# Swapping side chains on a minibinder for a rhodanese domain

The target is a rhodanese domain-containing protein from a Marinimicrobia bacterium.

Target sequence: MFKKKAYFKCISITEAKAVIKSKNAAFVDIRDESSFSNSHIPNAIHLTKNNMDSFLKNKNKYDHLIVYCYHGILSRDAAEFFIKQGFKNVYSLNGGFSEYAQTQTELQRNNEAKEIL

Starting binder: SERERERERERAFRRVIKLLARRNPHAAHLAEIMFAAYLNNNDDDDDEEEYKALLKKLKRLLKKVDQ

Predicted complex (target, then binder):
Amino acid sequence: MFKKKAYFKCISITEAKAVIKSKNAAFVDIRDESSFSNSHIPNAIHLTKNNMDSFLKNKNKYDHLIVYCYHGILSRDAAEFFIKQGFKNVYSLNGGFSEYAQTQTELQRNNEAKEIL
Amino acid sequence: SERERERERERAFRRVIKLLARRNPHAAHLAEIMFAAYLNNNDDDDDEEEYKALLKKLKRLLKKVDQ
Repeated sequence: MFKKKAYFKCISITEAKAVIKSKNAAFVDIRDESSFSNSHIPNAIHLTKNNMDSFLKNKNKYDHLIVYCYHGILSRDAAEFFIKQGFKNVYSLNGGFSEYAQTQTELQRNNEAKEIL
Repeated sequence: SERERERERERAFRRVIKLLARRNPHAAHLAEIMFAAYLNNNDDDDDEEEYKALLKKLKRLLKKVDQ
């Protein structure tokens, strides 16, 4: 009888790789400018105070938003905020950019190990 | 007087964001995003309730140490 409460999901990198293949899916980076400029998930939208108005006006463009910060904590607050703004499916990336970057380094090591063996 | 109330709200947000920037620049960045959304959505009598809710969220961000 109660109206279903909209809420975000916390997801792993593996789950995010599946979600990003969906139509109208995007990574959203909420870190500061220097962190984003230094390194970010490919094709991520860098959300700033300067593009927030346009982002909100275009929310119907997105069916899935995977929000990430550096460590996966602040992205939960951001994901909750986007749910309240009316975005459809919002996710917080567990471990943030830090874990994503570590996963990419591990993939490189595994490929190098296979080459040797 | 309504202009004065709005300027006072903006000053309160700016003060909290400045405190955030000293502790965690990523939290300050998120707070700036949320404040920008508030400014774009302030068009009715609910502005005071939205202001209080947003300020409460920004104060919770001050307690976090996420990098």

All structures and binding changes here are computer predictions, not laboratory measurements.

## 1. M34A + A37E

Does M34A + A37E carry a predicted binding penalty? Yes, a large one, so the starting binder remains the current lead. Its Met34 and Ala37, both on helix 2, rest against the target's Phe81, whereas the variant has no reliable placement on the target. Shortening one nonpolar side chain and charging the other probably spoils the fit to that aromatic ring.

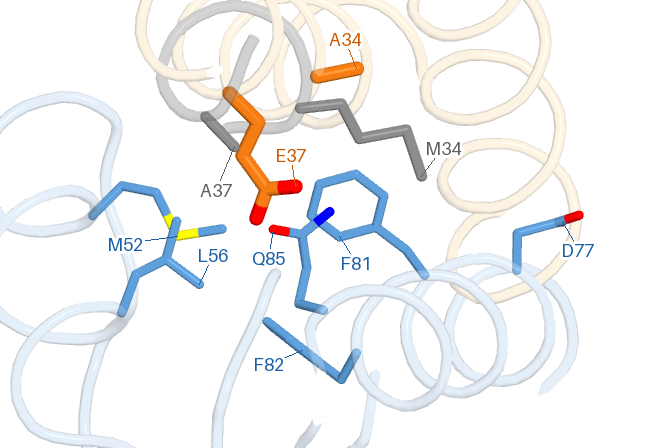
M34A and A37E, laid onto the earlier pose near the target's Met52, Leu56 and Phe81, with old side chains gray, new ones orange and target residues blue. Each close-up shows one of several predicted models, with close polar atoms joined by dashes; the text follows the consensus of the predictions, so the two can differ.

## 2. L30V + Q67E

Is L30V + Q67E worth pursuing for binding? No, it is predicted to bind worse than the current lead. On helix 2, the binder's Leu30 touches the target's Ile30 and Ala78; the shorter valine keeps Ile30 but trades Ala78 for Leu74. At the binder's tail, Glu67 lacks the backbone hydrogen bond that Gln67 makes to the target's His71. Either change could be responsible.

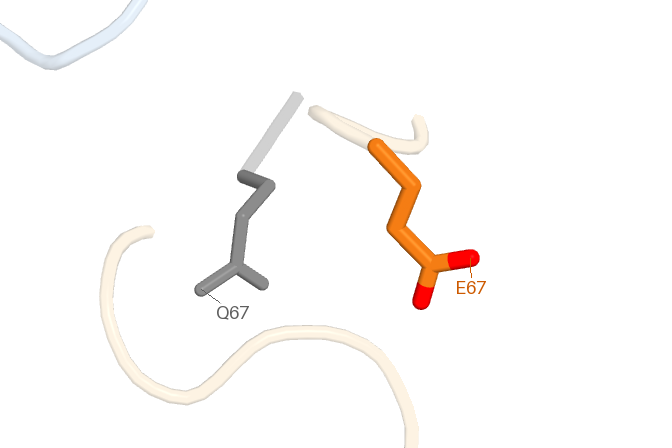
Q67E, with the old binder laid onto the new pose and no target residue near enough to draw.

## 3. H26Y + A37M

Is H26Y + A37M expected to gain or lose affinity? It is predicted to lose a great deal, and the current lead stands. The binder's His26, early in helix 2, hydrogen-bonds to the backbone of the target's Asp32 and leans on Tyr70, while Ala37 meets the target's Phe81. Both replacements are larger, so crowding is plausible, but the modelled complex is too uncertain to show it.

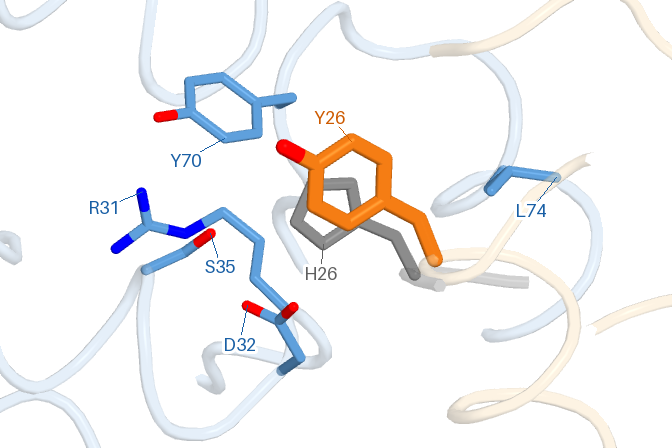
H26Y beside the target's Arg31, Asp32 and Tyr70.

## 4. H26D + K57R

After H26D + K57R, how well is this binder predicted to bind? Better than before, and it becomes the current lead. The binder's Asp26 keeps the hydrogen bond to the backbone of the target's Asp32 and rests on Arg31 instead of Tyr70. On helix 3, Arg57 preserves lysine's salt bridge to the target's Glu80 and adds contact with Phe81, which suits its flat tip. The binder's Arg60 also pairs with Glu80. These gains seem to outweigh the like charges nearby, the target's Asp32 and Lys84.

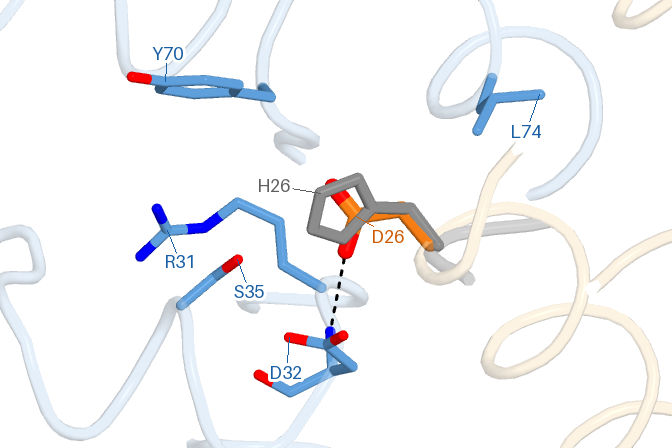
H26D beside the target's Arg31, Asp32 and Tyr70.

## 5. A36K + A37S + N41D

Is A36K + A37S + N41D predicted to give tighter binding, and so worth synthesizing? No, it is expected to bind worse than the current lead. Both helix 2 alanines lose contact with the target's Met52: Lys36 only grazes the target's Lys49 and Asp53, while Ser37 retains Phe81. The binder's Asp41 also lacks asparagine's hydrogen bond to the target's Gln85. Polar replacements may suit the greasy Met52 surface poorly, though no single swap can be blamed.

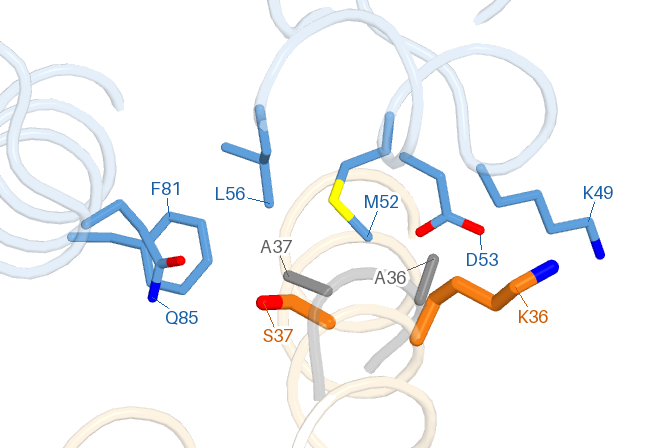
A36K and A37S near the target's Lys49, Met52, Asp53 and Phe81.

## 6. L30A

Is there any predicted binding penalty from L30A? Yes, a severe one. In the current lead, the binder's Leu30 nestles among the target's Ile30, Leu74 and Ala78; with alanine, no dependable binding arrangement emerges. This swap comes alone, so the loss belongs to it. A methyl group is presumably too short to fill this hydrophobic site, which fits the earlier setback involving valine.

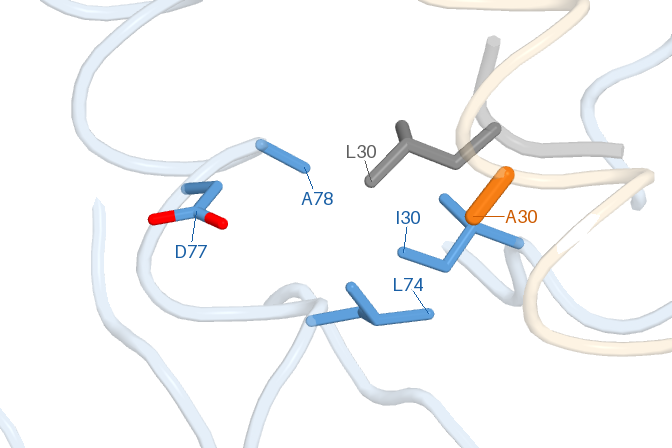
L30A among the target's Ile30, Leu74, Asp77 and Ala78.

## 7. E32F

Is E32F worth pursuing for binding? No, its predicted binding is far below the current lead's. The binder's Glu32, on helix 2, lies along the target's Lys49, which phenylalanine hardly reaches. A bulky ring may sit badly beside this charged residue, although one weakened contact does not fully explain so large a drop.

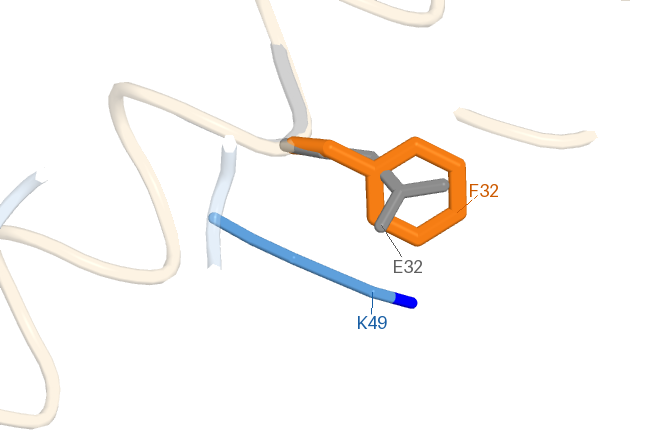
E32F beside the target's Lys49.

## 8. H29L

Would H29L be expected to gain or lose affinity? To lose heavily against the current lead. The binder's His29, on helix 2, touches the target's Ile30, Arg31, Asp32 and Thr48 and hydrogen-bonds to the backbone of Arg31 and Leu47. Leucine retains only Thr48, and the binder's Leu30, Ile33 and Ala36 each lose a contact too. These target loops apparently need a polar partner, and leucine's side chain cannot form hydrogen bonds.

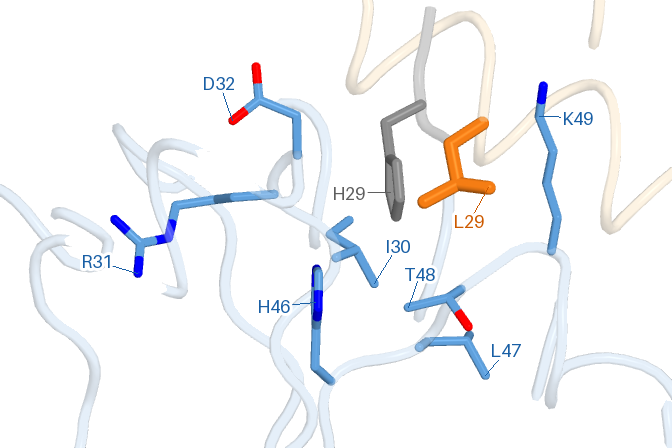
H29L near the target's Ile30, Arg31, Asp32, Leu47 and Thr48.

## 9. H29N

How well is the binder expected to bind after H29N? Better than before, making this variant the current lead. Asn29 keeps both of histidine's hydrogen bonds and adds another to the backbone of the target's Ile30, while the binder's Pro25 settles against the target's Asp32. The compact amide can both donate and accept hydrogen bonds. Set beside the leucine result, this suggests that satisfying the target's backbone matters more here than nonpolar bulk.

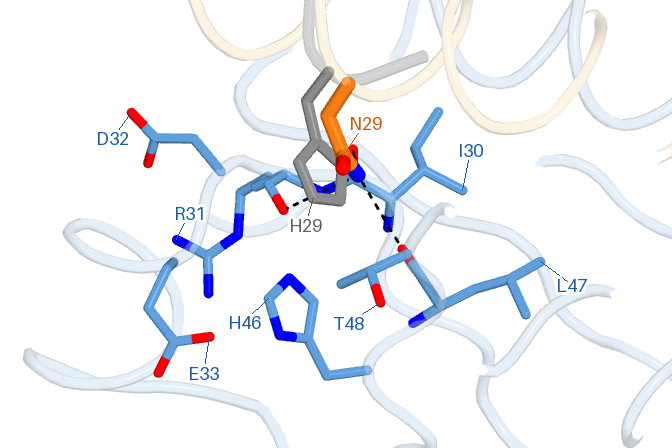
H29N near the target's Ile30, Arg31, Asp32 and Leu47.

## 10. E32D + N40R + L61M

Judged by its predicted affinity, is E32D + N40R + L61M worth making? No, it is predicted to bind less well than the current lead. The binder's Asp32 still touches the target's Lys49 but loses glutamate's salt bridge. On helix 2, Arg40 forms a salt bridge to the target's Asp53 but gives up asparagine's packing on Asp53 and Leu56. On helix 3, Met61 meets the target's Asp77 just as leucine does. The binder's Arg57 also leaves Phe81, so lost packing may outweigh the new charge pair.

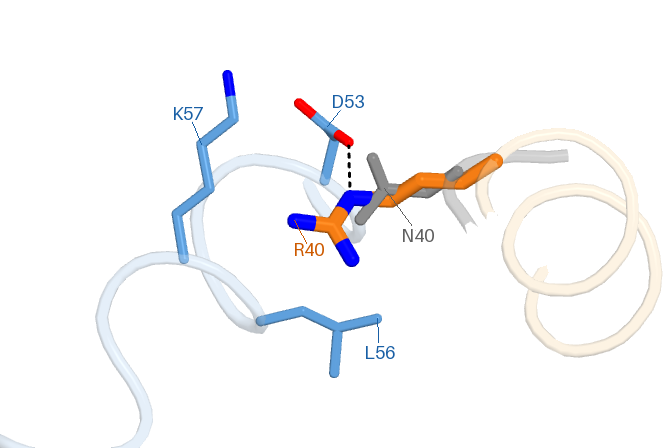
N40R near the target's Asp53, Leu56 and Lys57.

## 11. R14S + A37W + Q67L

Does R14S + A37W + Q67L bring a predicted binding penalty? Yes, and the current lead stays. On helix 1, Ser14 removes a positive charge near the target's Lys49, while the binder's residue 67 makes no lasting contact before or after. Trp37 keeps the target's Phe81, reaches Leu56 and Gln85, and hydrogen-bonds to Gln85, though the binder's Asn40 loses Leu56. These mostly favorable-looking changes do not explain the decline.

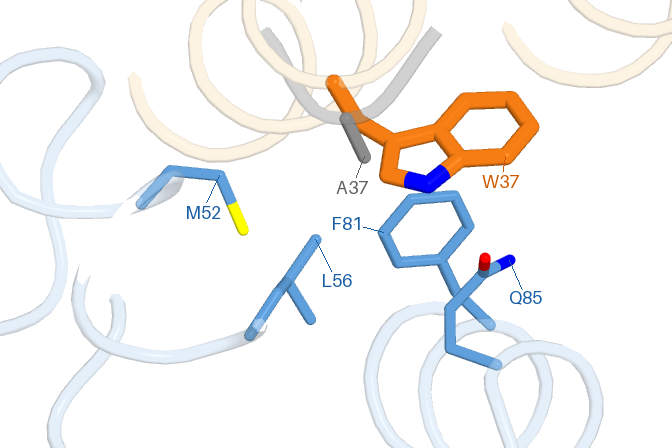
A37W among the target's Met52, Leu56, Phe81 and Gln85.

## 12. N24D + E32D + A53E

Is N24D + E32D + A53E worth pursuing for binding? Yes, it is predicted to bind better and becomes the current lead. The binder's loop residue 24 skims the target's Leu74 either way, and Glu53, on helix 3, just reaches the target's Lys84. The binder's Asp32 again touches Lys49 without a salt bridge, so that bridge seems dispensable. The binder's Arg14 also no longer sits close to Lys49, perhaps easing repulsion, but the contacts offer no clear cause for the gain.

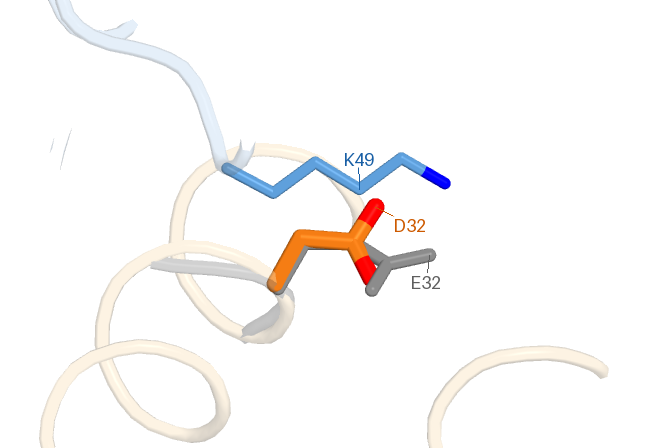
E32D beside the target's Lys49.

## 13. D26L + A36G + R57K

Is affinity expected to rise or fall with D26L + A36G + R57K? It is predicted to fall far below the current lead's, and the variant finds no trustworthy position on the target. The swaps disturb three sites: the binder's Asp26 at the target's Arg31 and Asp32, Ala36 at Lys49 and Met52, and Arg57 at Glu80 and Phe81. Leucine removes a polar group, glycine tends to loosen helices, and lysine lacks arginine's flat tip. Any of these could contribute.

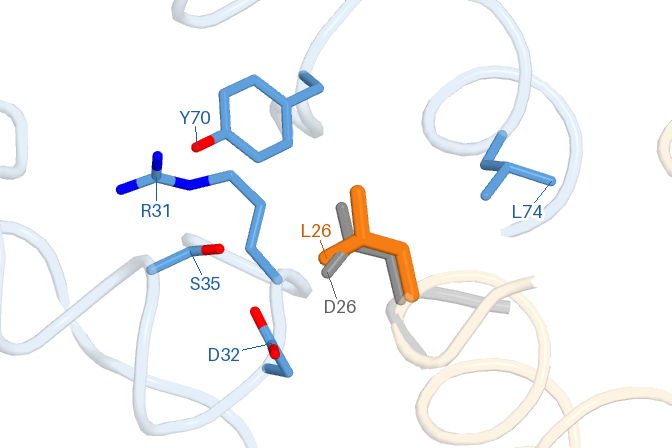
D26L beside the target's Arg31, Asp32 and Tyr70.

## 14. D32A + D46P + K64L

After D32A + D46P + K64L, how well is the binder predicted to bind? Better than before, so this is now the current lead. The binder's Ala32 still touches the target's Lys49, suggesting that no acid is needed there, and loop residue 46 stays off the interface. On helix 3, Leu64 gives up lysine's salt bridge to the target's Asp77 and only brushes Ile73, Leu74 and Asp77. Meanwhile, the binder's Arg60 packs against Asp77 and Asn41 hydrogen-bonds to the target's Gln85. These indirect gains may help, but no one swap can take the credit.

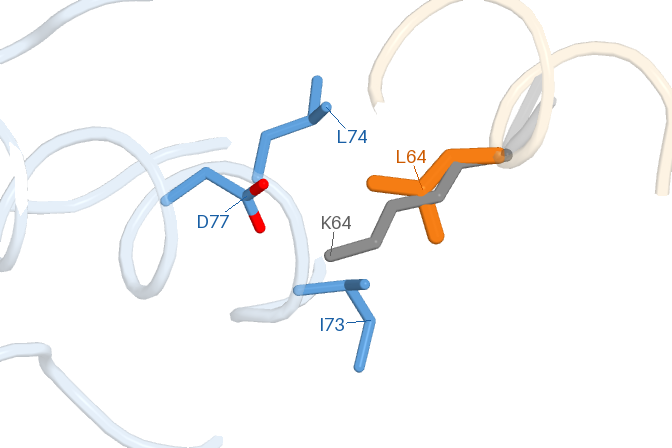
K64L near the target's Ile73, Leu74 and Asp77.

## 15. R14W + N41V + D66R

Does the computed affinity make R14W + N41V + D66R worth synthesizing? No, it is predicted to bind much worse than the current lead. The binder's Trp14 gains contact with the target's Lys49, and residue 66, on helix 3, has no stable partner in either form. Val41 cannot make asparagine's hydrogen bond to the target's Gln85. The binder's Asn29 and Leu30 also lose the target's Asp32 and Leu74, respectively, so the damage may extend to the central contacts.

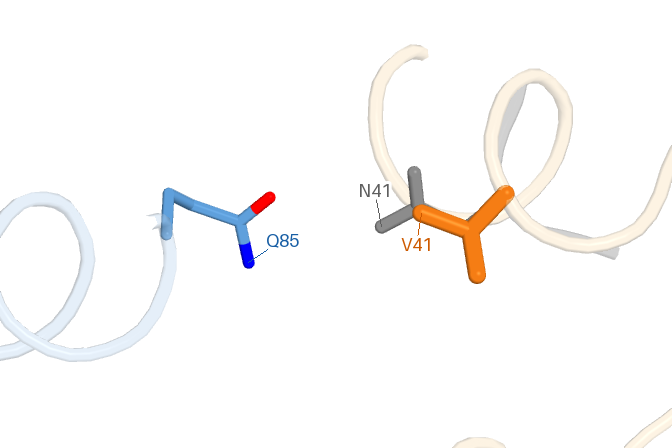
N41V near the target's Gln85.

## 16. R57Q

Any predicted binding penalty from R57Q? Yes, it falls behind the current lead. The binder's Arg57 pairs with the target's Glu80 and lies against Phe81, whereas the shorter, neutral glutamine only grazes Phe81 and Lys84. A new salt bridge from the binder's Glu53 to the target's Lys84 does not make up the difference. Arginine's combination of charge and reach appears to matter here.

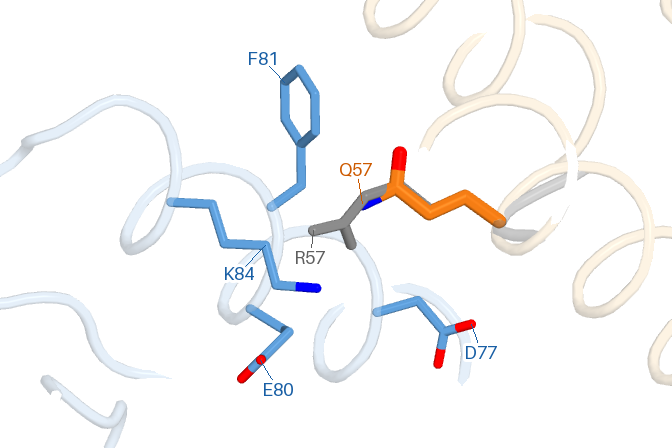
R57Q near the target's Asp77, Glu80, Phe81 and Lys84.

## What this target wants from a binder

The best design is variant 14, which carries N24D + H26D + H29N + E32A + D46P + A53E + K57R + K64L relative to the start. It is predicted to bind far better than the starting binder, with a confidently modelled interface.

Final binder: SERERERERERAFRRVIKLLARRDPDAANLAAIMFAAYLNNNDDDPDEEEYKELLKRLKRLLKLVDQ

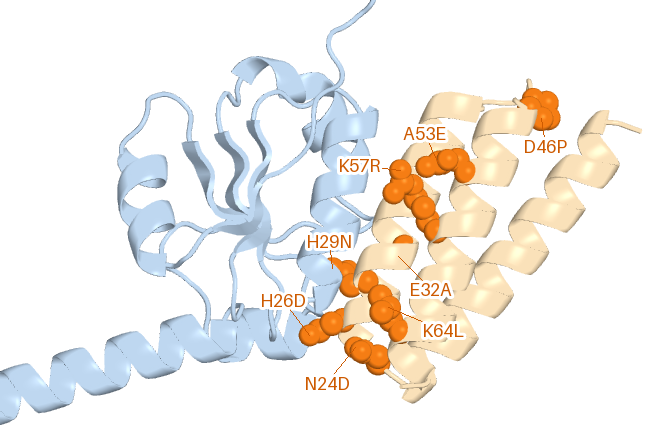
The final complex, with the target pale blue, the binder pale orange and side chains that differ from the start as orange spheres.

The predictions favor a helix 2 that combines polar anchors with snug nonpolar packing. Binder position 29 does best with asparagine, bonded to the backbone of the target's Ile30, Arg31 and Leu47, and Asp26 adds a neighboring hydrogen bond. The binder's Leu30 fills the site formed by the target's Ile30, Leu74 and Ala78. Its Ile33, Met34, Ala36 and Ala37 cover the surface around the target's Met52 and Phe81, and Asn41 reaches Gln85.

On helix 3, the predictions favor arginine at 57, where it meets both Glu80 and Phe81 of the target, with Arg60 pairing with the target's Asp77. Binder position 32 can be small and uncharged.

The clearest things to avoid are leucine at 29, alanine at 30, phenylalanine at 32 and glutamine at 57, each predicted to weaken binding on its own. Replacing Ala36, Ala37 or Asn41, or putting a bulky side chain at 26, also accompanies predicted losses, though always alongside other swaps.